# Changing an antibody Fv against a Spo0E-like protein

The target is a Spo0E-like sporulation regulatory protein from Bacillaceae.

Target sequence: MDDSLYDKMETEMVAGFYYFINEKIDQGILSNAMQSEINLIKRTAKKRGITLEELYEQGSHLVEMQRQSKVQPF

Starting antibody Fv: VH: EVQLVQSGAEVKKPGSSVKVSCKASGGTDRNYAVSWVRQAPGQGLEWMGAIIPSVGEANYAQKFQGRVTITADESTSTAYMELSSLRSEDTAVYYCARELLATDTLAYWGQGTLVTVSS VL: NFMLTQPHSVSESPGKTVTISCTRSSGSIDDEYIQWYQQRPGSAPTTVIYEDKKRPSGVPDRFSGSIDSSSNSASLTISGLKTEDEADYYCQSYDYDNNIAVFGGGTKLTVL

The predicted pose of the binder on its target:
Amino acid sequence: MDDSLYDKMETEMVAGFYYFINEKIDQGILSNAMQSEINLIKRTAKKRGITLEELYEQGSHLVEMQRQSKVQPF
Amino acid sequence: EVQLVQSGAEVKKPGSSVKVSCKASGGTDRNYAVSWVRQAPGQGLEWMGAIIPSVGEANYAQKFQGRVTITADESTSTAYMELSSLRSEDTAVYYCARELLATDTLAYWGQGTLVTVSS
Amino acid sequence: NFMLTQPHSVSESPGKTVTISCTRSSGSIDDEYIQWYQQRPGSAPTTVIYEDKKRPSGVPDRFSGSIDSSSNSASLTISGLKTEDEADYYCQSYDYDNNIAVFGGGTKLTVL
């Protein structure tokens, strides 16, 4: 049971990555590497008892808030 | 709201191929996959494969690897599943379903296409 | 690859509670989310549970999903059974390592 990098991140940061990568997929910028990262994030979310819908919502608030303040953590 | 409309029923001879279409209407998001799932009479659901149209790559269940080809044409919002070397046990209803990648959910299903393989 | 095993059939009376199991053959049930689909005769399946325990809009709260790590299984529980619940039920998961979906064999629910 190898931990991924996401297993070591705070949930808020994992949510931010999840939202960001899904946003890129929606824009048509998907790659096999991005799908692999999404799969790792999904495992982390399940380990923490967080649904993907909740993770996406949390990430959207983080990313949109940072864009409004013009600070980009990603 | 997304609606999936599939091509009509087909009767095929053993050894031939069938190509089923699945046309989407509504929705503009590109964050989805189109899965193909079949159901033989009186049997359960069997996942065959899927494609993410924005990437154009398909993944297949091992059972169907080499016999199934899944493609998408974004200009017509249509996905296709082609199954070759048909046998009588391929008689089934073939469904397309749109998977919402963010939630791992097959949220929208086509009406199904009956393919009958008989001599 | 793993398989998802369900009982072939279950039955129970209206107003009672039924539980349908879904056991994963290899790897951990905790690794990938579990979905549940309802299929009435002659119809395409519809989602009743996704992400282990979430209900889509319009699905009554008498449908619930749960995970039991010790038995390596998921369960769909339907309380307050109604005759309209008579259907086939399928669990489904993903194998993220191989990028494939896996369906359980299905369970026929009869409401007597």

All the structures and effects on binding described here are computed predictions, not laboratory measurements.

## N to Y at H:31 and N to Q at L:99

Is there room for larger side chains in place of two asparagines? The changes are N to Y at position H:31 and N to Q at position L:99 (H: and L: mark the binder's heavy and light chains, each numbered sequentially, and target residues have no prefix). H:N31 hydrogen-bonds to N22 and rests against I25 and D26, while L:N99 hydrogen-bonds to N39.

The variant ranks worse than the parent, meaning the best design so far. It has no reliable predicted placement on the target, so its contacts cannot explain why.

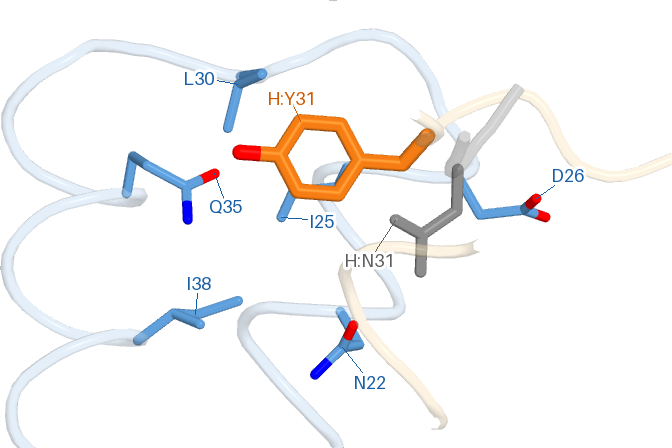
N to Y at H:31, laid onto the parent's pose near N22, I25 and D26, with the old side chain gray, the new one orange and target residues blue. Each close-up shows one of several predicted models, with close polar atoms joined by dashes; the text goes by what most predictions agree on, which may be fewer bonds.

## Y to S at L:96 and D to E at L:97

What do Y to S at position L:96 and D to E at position L:97 do to the third light-chain loop? L:Y96 lies across N39, K42 and R43 on a target helix, its backbone hydrogen-bonded to N39. L:D97 forms a salt bridge with R43.

This pair ranks worse, and its pose is uncertain. Glutamate preserves the charge, but serine cannot cover the surface that a ring does, which may be the cost.

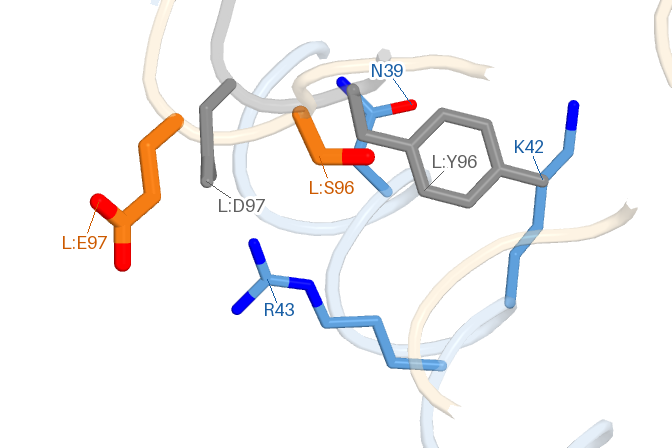
Y to S at L:96 and D to E at L:97, beside N39, K42 and R43.

## N to Y at H:31 and Y to H at L:50

How does N to Y at position H:31 fare alongside Y to H at position L:50? H:N31 contacts N22, I25 and D26, and the framework residue L:Y50 hydrogen-bonds to E53.

The result is a worse ranking, with no dependable picture of the complex. Tyrosine at H:31 is now a suspect, though the shorter histidine might also fail to reach E53.

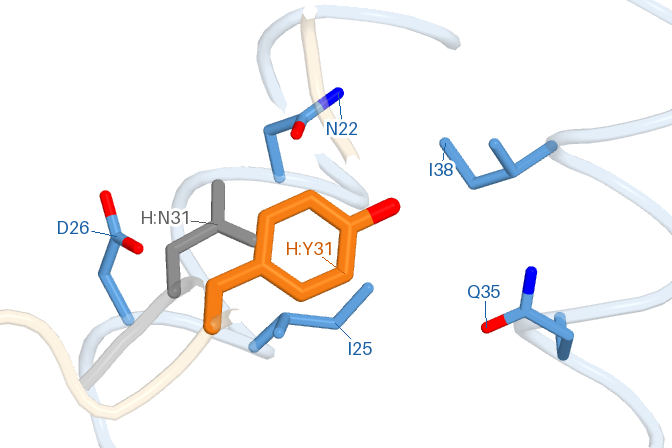
N to Y at H:31, with N22, I25, D26, Q35 and I38.

## D to V at H:104 and E to L at L:51

Can hydrophobic residues replace two acids, through D to V at position H:104 and E to L at position L:51? H:D104 sits against K42 in a salt bridge. L:E51 leans on T51 and L52 and hydrogen-bonds to the L52 backbone.

The variant ranks worse and cannot be placed with confidence. Neither new side chain can pair with a charge or accept a hydrogen bond, a plausible reason.

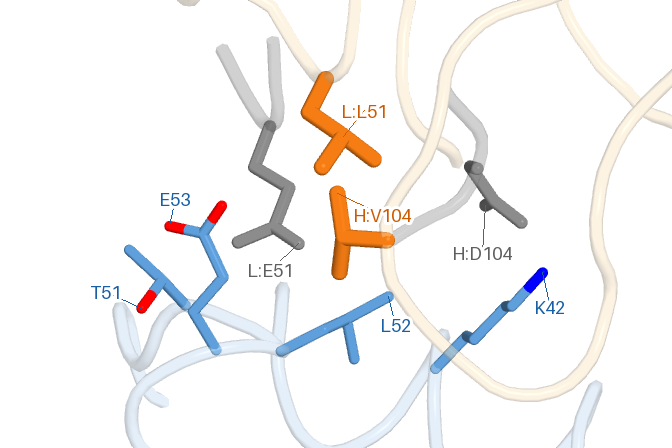
E to L at L:51 and D to V at H:104, near K42, T51, L52 and E53.

## E to H at H:57 and Y to Q at L:33

What follows from E to H at position H:57 and Y to Q at position L:33? H:E57 hydrogen-bonds to N32. L:Y33 presses against K46 and L52 and hydrogen-bonds to the backbone of K46 and I50.

The ranking is essentially unchanged, and the parent stays. H:H57 has no lasting target contact, and L:Q33 only grazes K42, K46 and L52. Elsewhere, H:V55 meets G28 and L:N99 meets Q35, while H:I52 leaves L30. Either the old hydrogen bonds contribute little or the rearrangement compensates.

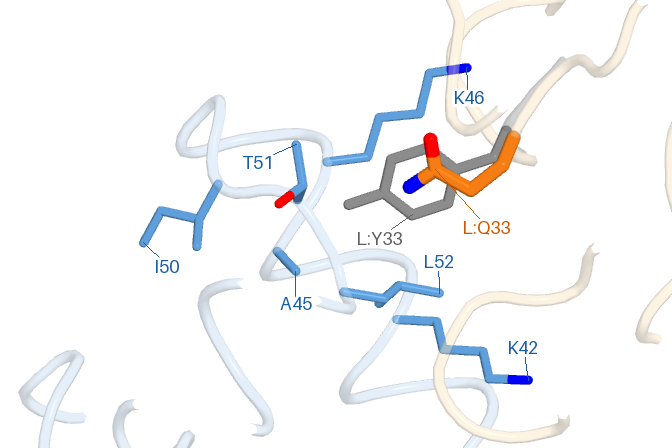
Y to Q at L:33, among K42, K46, I50 and L52.

## N to L at H:31 and D to S at H:104

How does the heavy chain take N to L at position H:31 and D to S at position H:104? The asparagine supplies a hydrogen bond to N22, and the aspartate a salt bridge to K42.

Together the changes rank worse, leaving no trustworthy pose. Leucine lacks the amide and serine the charge, so losing either polar interaction could be responsible.

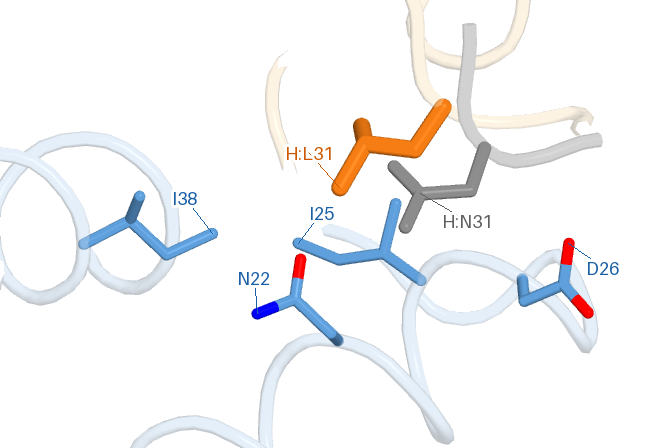
N to L at H:31, near N22, I25, D26 and I38.

## D to Y at H:104 and I to E at L:29

Do the target's lysines suit D to Y at position H:104 and I to E at position L:29? H:D104 pairs with K42, and L:I29 hydrogen-bonds to K46 through its backbone.

This variant ranks worse, and its position on the target is unresolved. The acid facing K42 is again missing, although a charge in place of isoleucine could also disturb the light-chain loop.

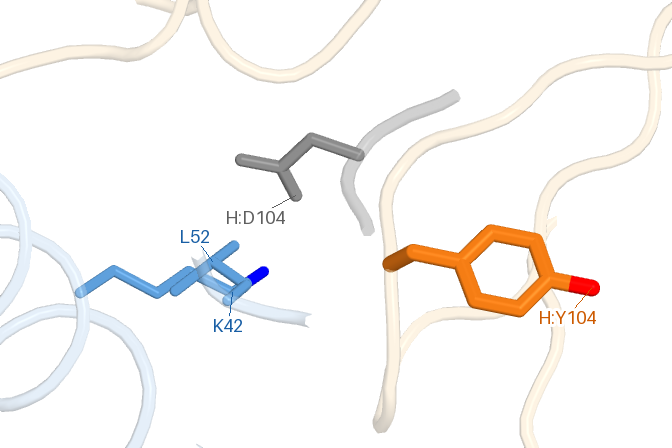
D to Y at H:104, laid onto the parent's pose beside K42 and L52.

## D to G at L:30 and Y to F at L:33

What happens when D to G at position L:30 and Y to F at position L:33 trim the first light-chain loop? L:D30 only brushes K46. L:Y33 lies against K46 and L52, with hydrogen bonds to the K46 and I50 backbone.

The variant ranks far better and becomes the parent. L:F33 keeps the packing without the hydrogen bonds, and L:G30 still just skims K46. H:T103 now contacts E53, H:V55 contacts G28, and H:R30 bonds to the D26 backbone. H:I52 loses L30, and H:L101 loses its backbone bond to K42.

Phenylalanine may suit the nonpolar surface of L52 and the lysine's carbon chain without the cost of burying a hydroxyl. Glycine may let the loop relax. Since the changes arrive together, neither can take the credit.

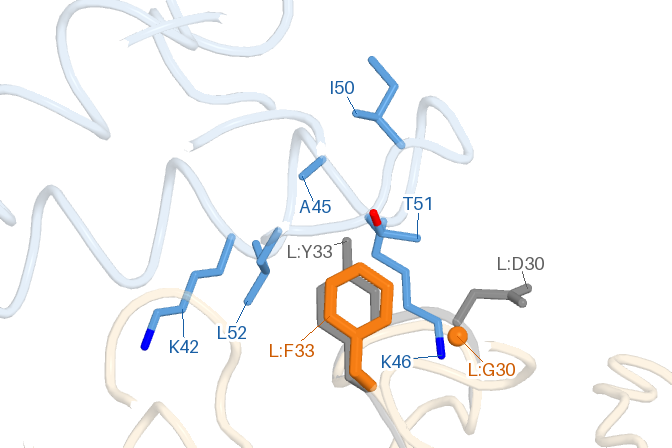
Y to F at L:33 and D to G at L:30, with A45, K46, I50 and L52.

## G to I at L:30 and Y to F at L:96

How does the new parent respond to G to I at position L:30 and Y to F at position L:96? L:G30 makes only glancing contact with K46. L:Y96 covers N39, K42 and R43 and has a backbone bond to N39.

The combination ranks worse. L:I30 reaches M1 and makes a backbone hydrogen bond to K46, but L:F96 retains only its packing against N39. That reduced coverage of the helix may outweigh the gains, or the loop may need glycine's flexibility.

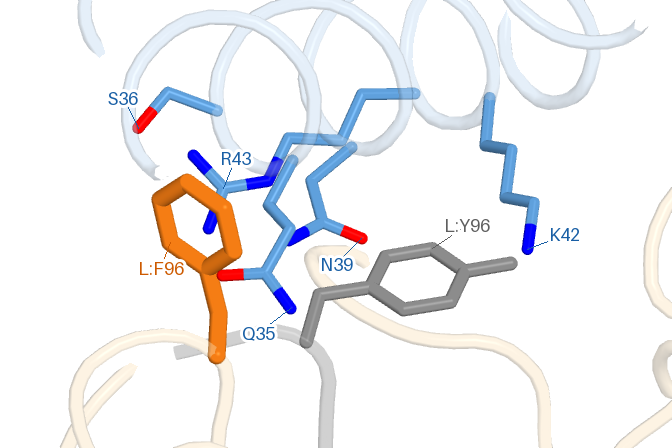
Y to F at L:96, near Q35, N39, K42 and R43.

## S to R at H:54 and G to Y at L:30

Can two small residues grow, with S to R at position H:54 and G to Y at position L:30? H:S54 hydrogen-bonds to the I25 backbone, while L:G30 sits at the fringe of K46.

The ranking is far worse, and no convincing pose emerges. Crowding at either site is a reasonable guess, since a serine close to the target's backbone may leave little space for arginine.

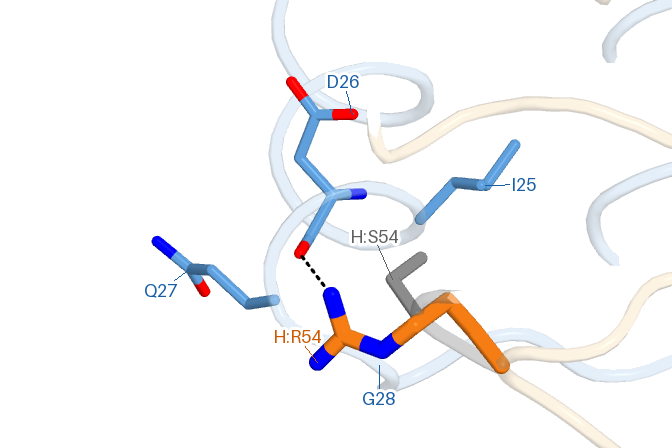
S to R at H:54, beside I25, D26, Q27 and G28.

## Y to F at L:96 and D to Q at L:97

What if Y to F at position L:96 comes with D to Q at position L:97? The tyrosine spans N39, K42 and R43, and the aspartate pairs with the charge of R43.

This variant ranks worse than the parent. L:F96 again touches only N39, and L:Q97 finds no consistent partner. The repeated pattern suggests that the hydroxyl helps seat this ring, though the lost salt bridge could also matter.

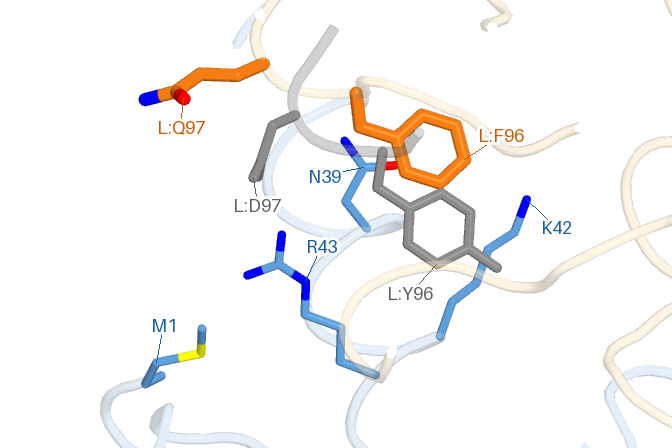
Y to F at L:96 and D to Q at L:97, with M1, N39, K42 and R43.

## T to G at H:103 and D to Y at L:31

Where do T to G at position H:103 and D to Y at position L:31 lead? H:T103 rests on E53, and L:D31 has only faint contact with R43 and K46.

The pair ranks better, and both changes are carried forward. L:Y31 settles against M1 and R43, while H:G103 lightly touches Y18, K42 and L52. Nearby, H:L101 gains Y56, and H:A102 gains I38 and a backbone hydrogen bond to N22. H:R30 loses its bonds to D26, but H:D29 also no longer sits close to that like charge.

The ring offers methionine and arginine a broad surface, and glycine may let its neighbors fit more closely. Either or both could explain the gain.

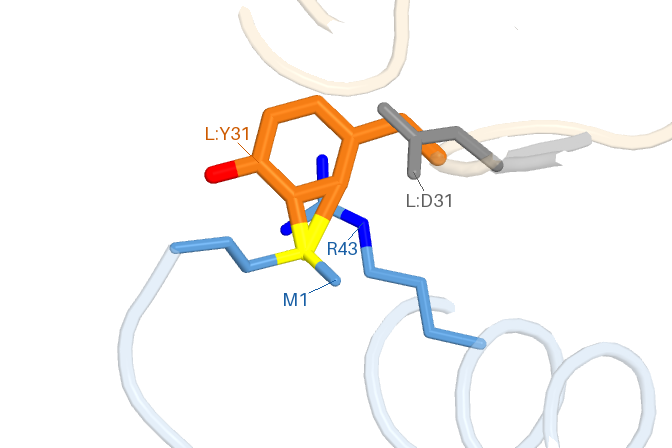
D to Y at L:31, beside M1 and R43.

## F to L at L:33 and E to R at L:51

How does the patch around L52 receive F to L at position L:33 and E to R at position L:51? L:F33 nestles against A45, K46 and L52. L:E51 contacts T51 and L52 and bonds to the L52 backbone.

The variant ranks far worse, with no credible placement. Leucine may fill the ring's space poorly, and arginine brings positive charge near K46 while giving up glutamate's ability to accept a hydrogen bond.

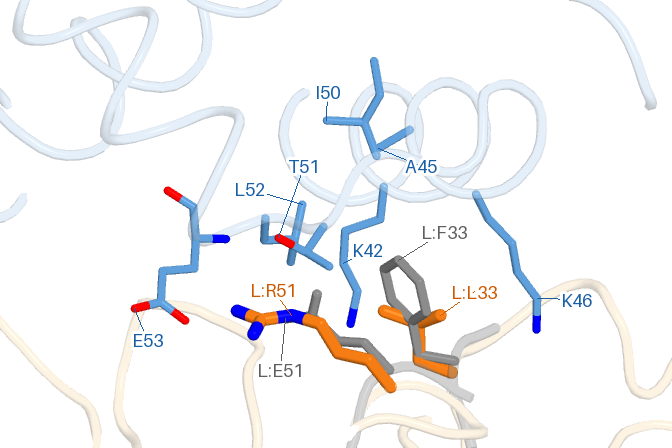
E to R at L:51 and F to L at L:33, around A45, K46, T51 and L52.

## A to L at H:102 and D to A at H:104

Does a more hydrophobic third heavy-chain loop fit, with A to L at position H:102 and D to A at position H:104? H:A102 touches I38 and bonds through its backbone to Y18 and N22. H:D104 holds the K42 salt bridge.

These changes rank far worse and leave the pose in doubt. Leucine could push the backbone away from its partners, and alanine offers K42 no opposite charge.

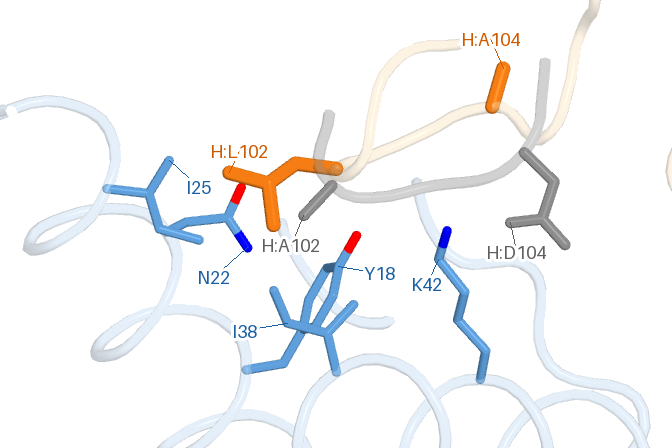
A to L at H:102 and D to A at H:104, near Y18, N22, I38 and K42.

## L to K at H:101 and E to D at L:32

What comes of L to K at position H:101 and E to D at position L:32? H:L101 lies against Y56. L:E32 has a salt bridge to R43 and a backbone hydrogen bond to K46.

The variant ranks far worse. Yet L:D32 preserves those interactions, and H:K101 stays against Y56, hydrogen-bonds to it and forms a salt bridge with D26. The cost may lie elsewhere: H:S54 loses its bond to I25, H:A102 loses its bond to Y18, H:V55 leaves G28, and L:R24 comes near the like-charged R43. A new salt bridge need not improve the whole interface.

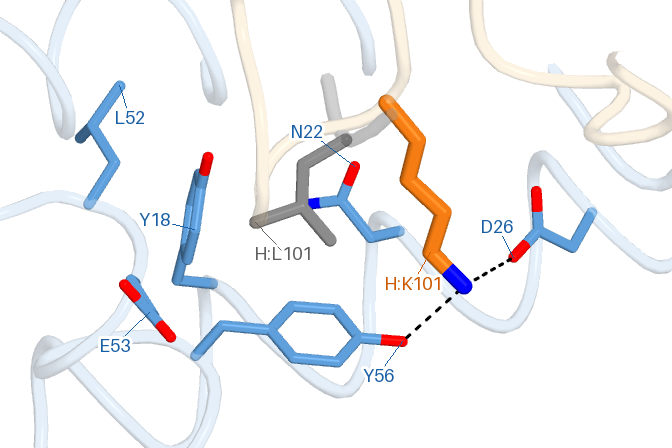
L to K at H:101, with Y18, N22, D26 and Y56.

## The resulting design and what the target wants

The best design carries D to G at L:30, D to Y at L:31, Y to F at L:33 and T to G at H:103. It ranks far better than the start, and its predicted interface is moderately confident.

Final sequence: VH: EVQLVQSGAEVKKPGSSVKVSCKASGGTDRNYAVSWVRQAPGQGLEWMGAIIPSVGEANYAQKFQGRVTITADESTSTAYMELSSLRSEDTAVYYCARELLAGDTLAYWGQGTLVTVSS VL: NFMLTQPHSVSESPGKTVTISCTRSSGSIGYEFIQWYQQRPGSAPTTVIYEDKKRPSGVPDRFSGSIDSSSNSASLTISGLKTEDEADYYCQSYDYDNNIAVFGGGTKLTVL

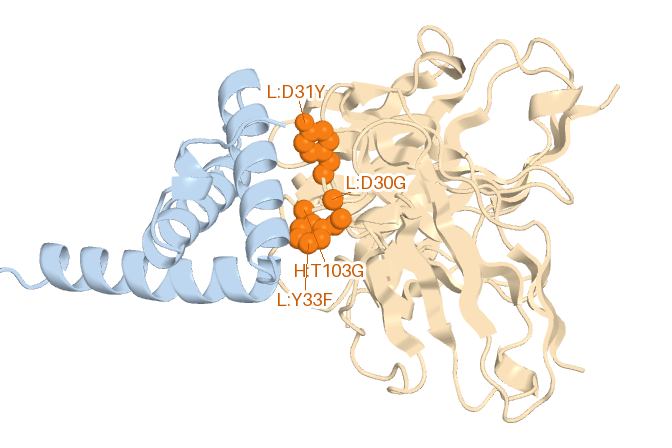
The whole final complex, with the target pale blue, the binder pale orange and side chains that differ from the start as orange spheres.

The predictions favor acids and aromatic rings facing the target's basic helix. H:D104, L:E32 and L:D52 pair with K42, R43 and K46, respectively. Around them, L:Y96 covers N39, K42 and R43, L:Y31 meets M1 and R43, and L:F33 lies on A45, K46 and L52. Next door, L:E51 and L:Y50 supply hydrogen bonds to the L52 backbone and E53.

They also favor small residues where the loops approach the target: serine at H:54, alanine at H:102, and glycine at H:103 and L:30. Nonpolar H:V55 and H:L101 complete the surface against L30 and Y56.

Because every variant pairs two changes, preferences at single positions remain inferences. With that caution, the predictions argue against removing the acids at H:104 or L:51, enlarging H:54, H:102 or L:30, replacing L:Y96 or H:N31, and placing positive charge at H:101.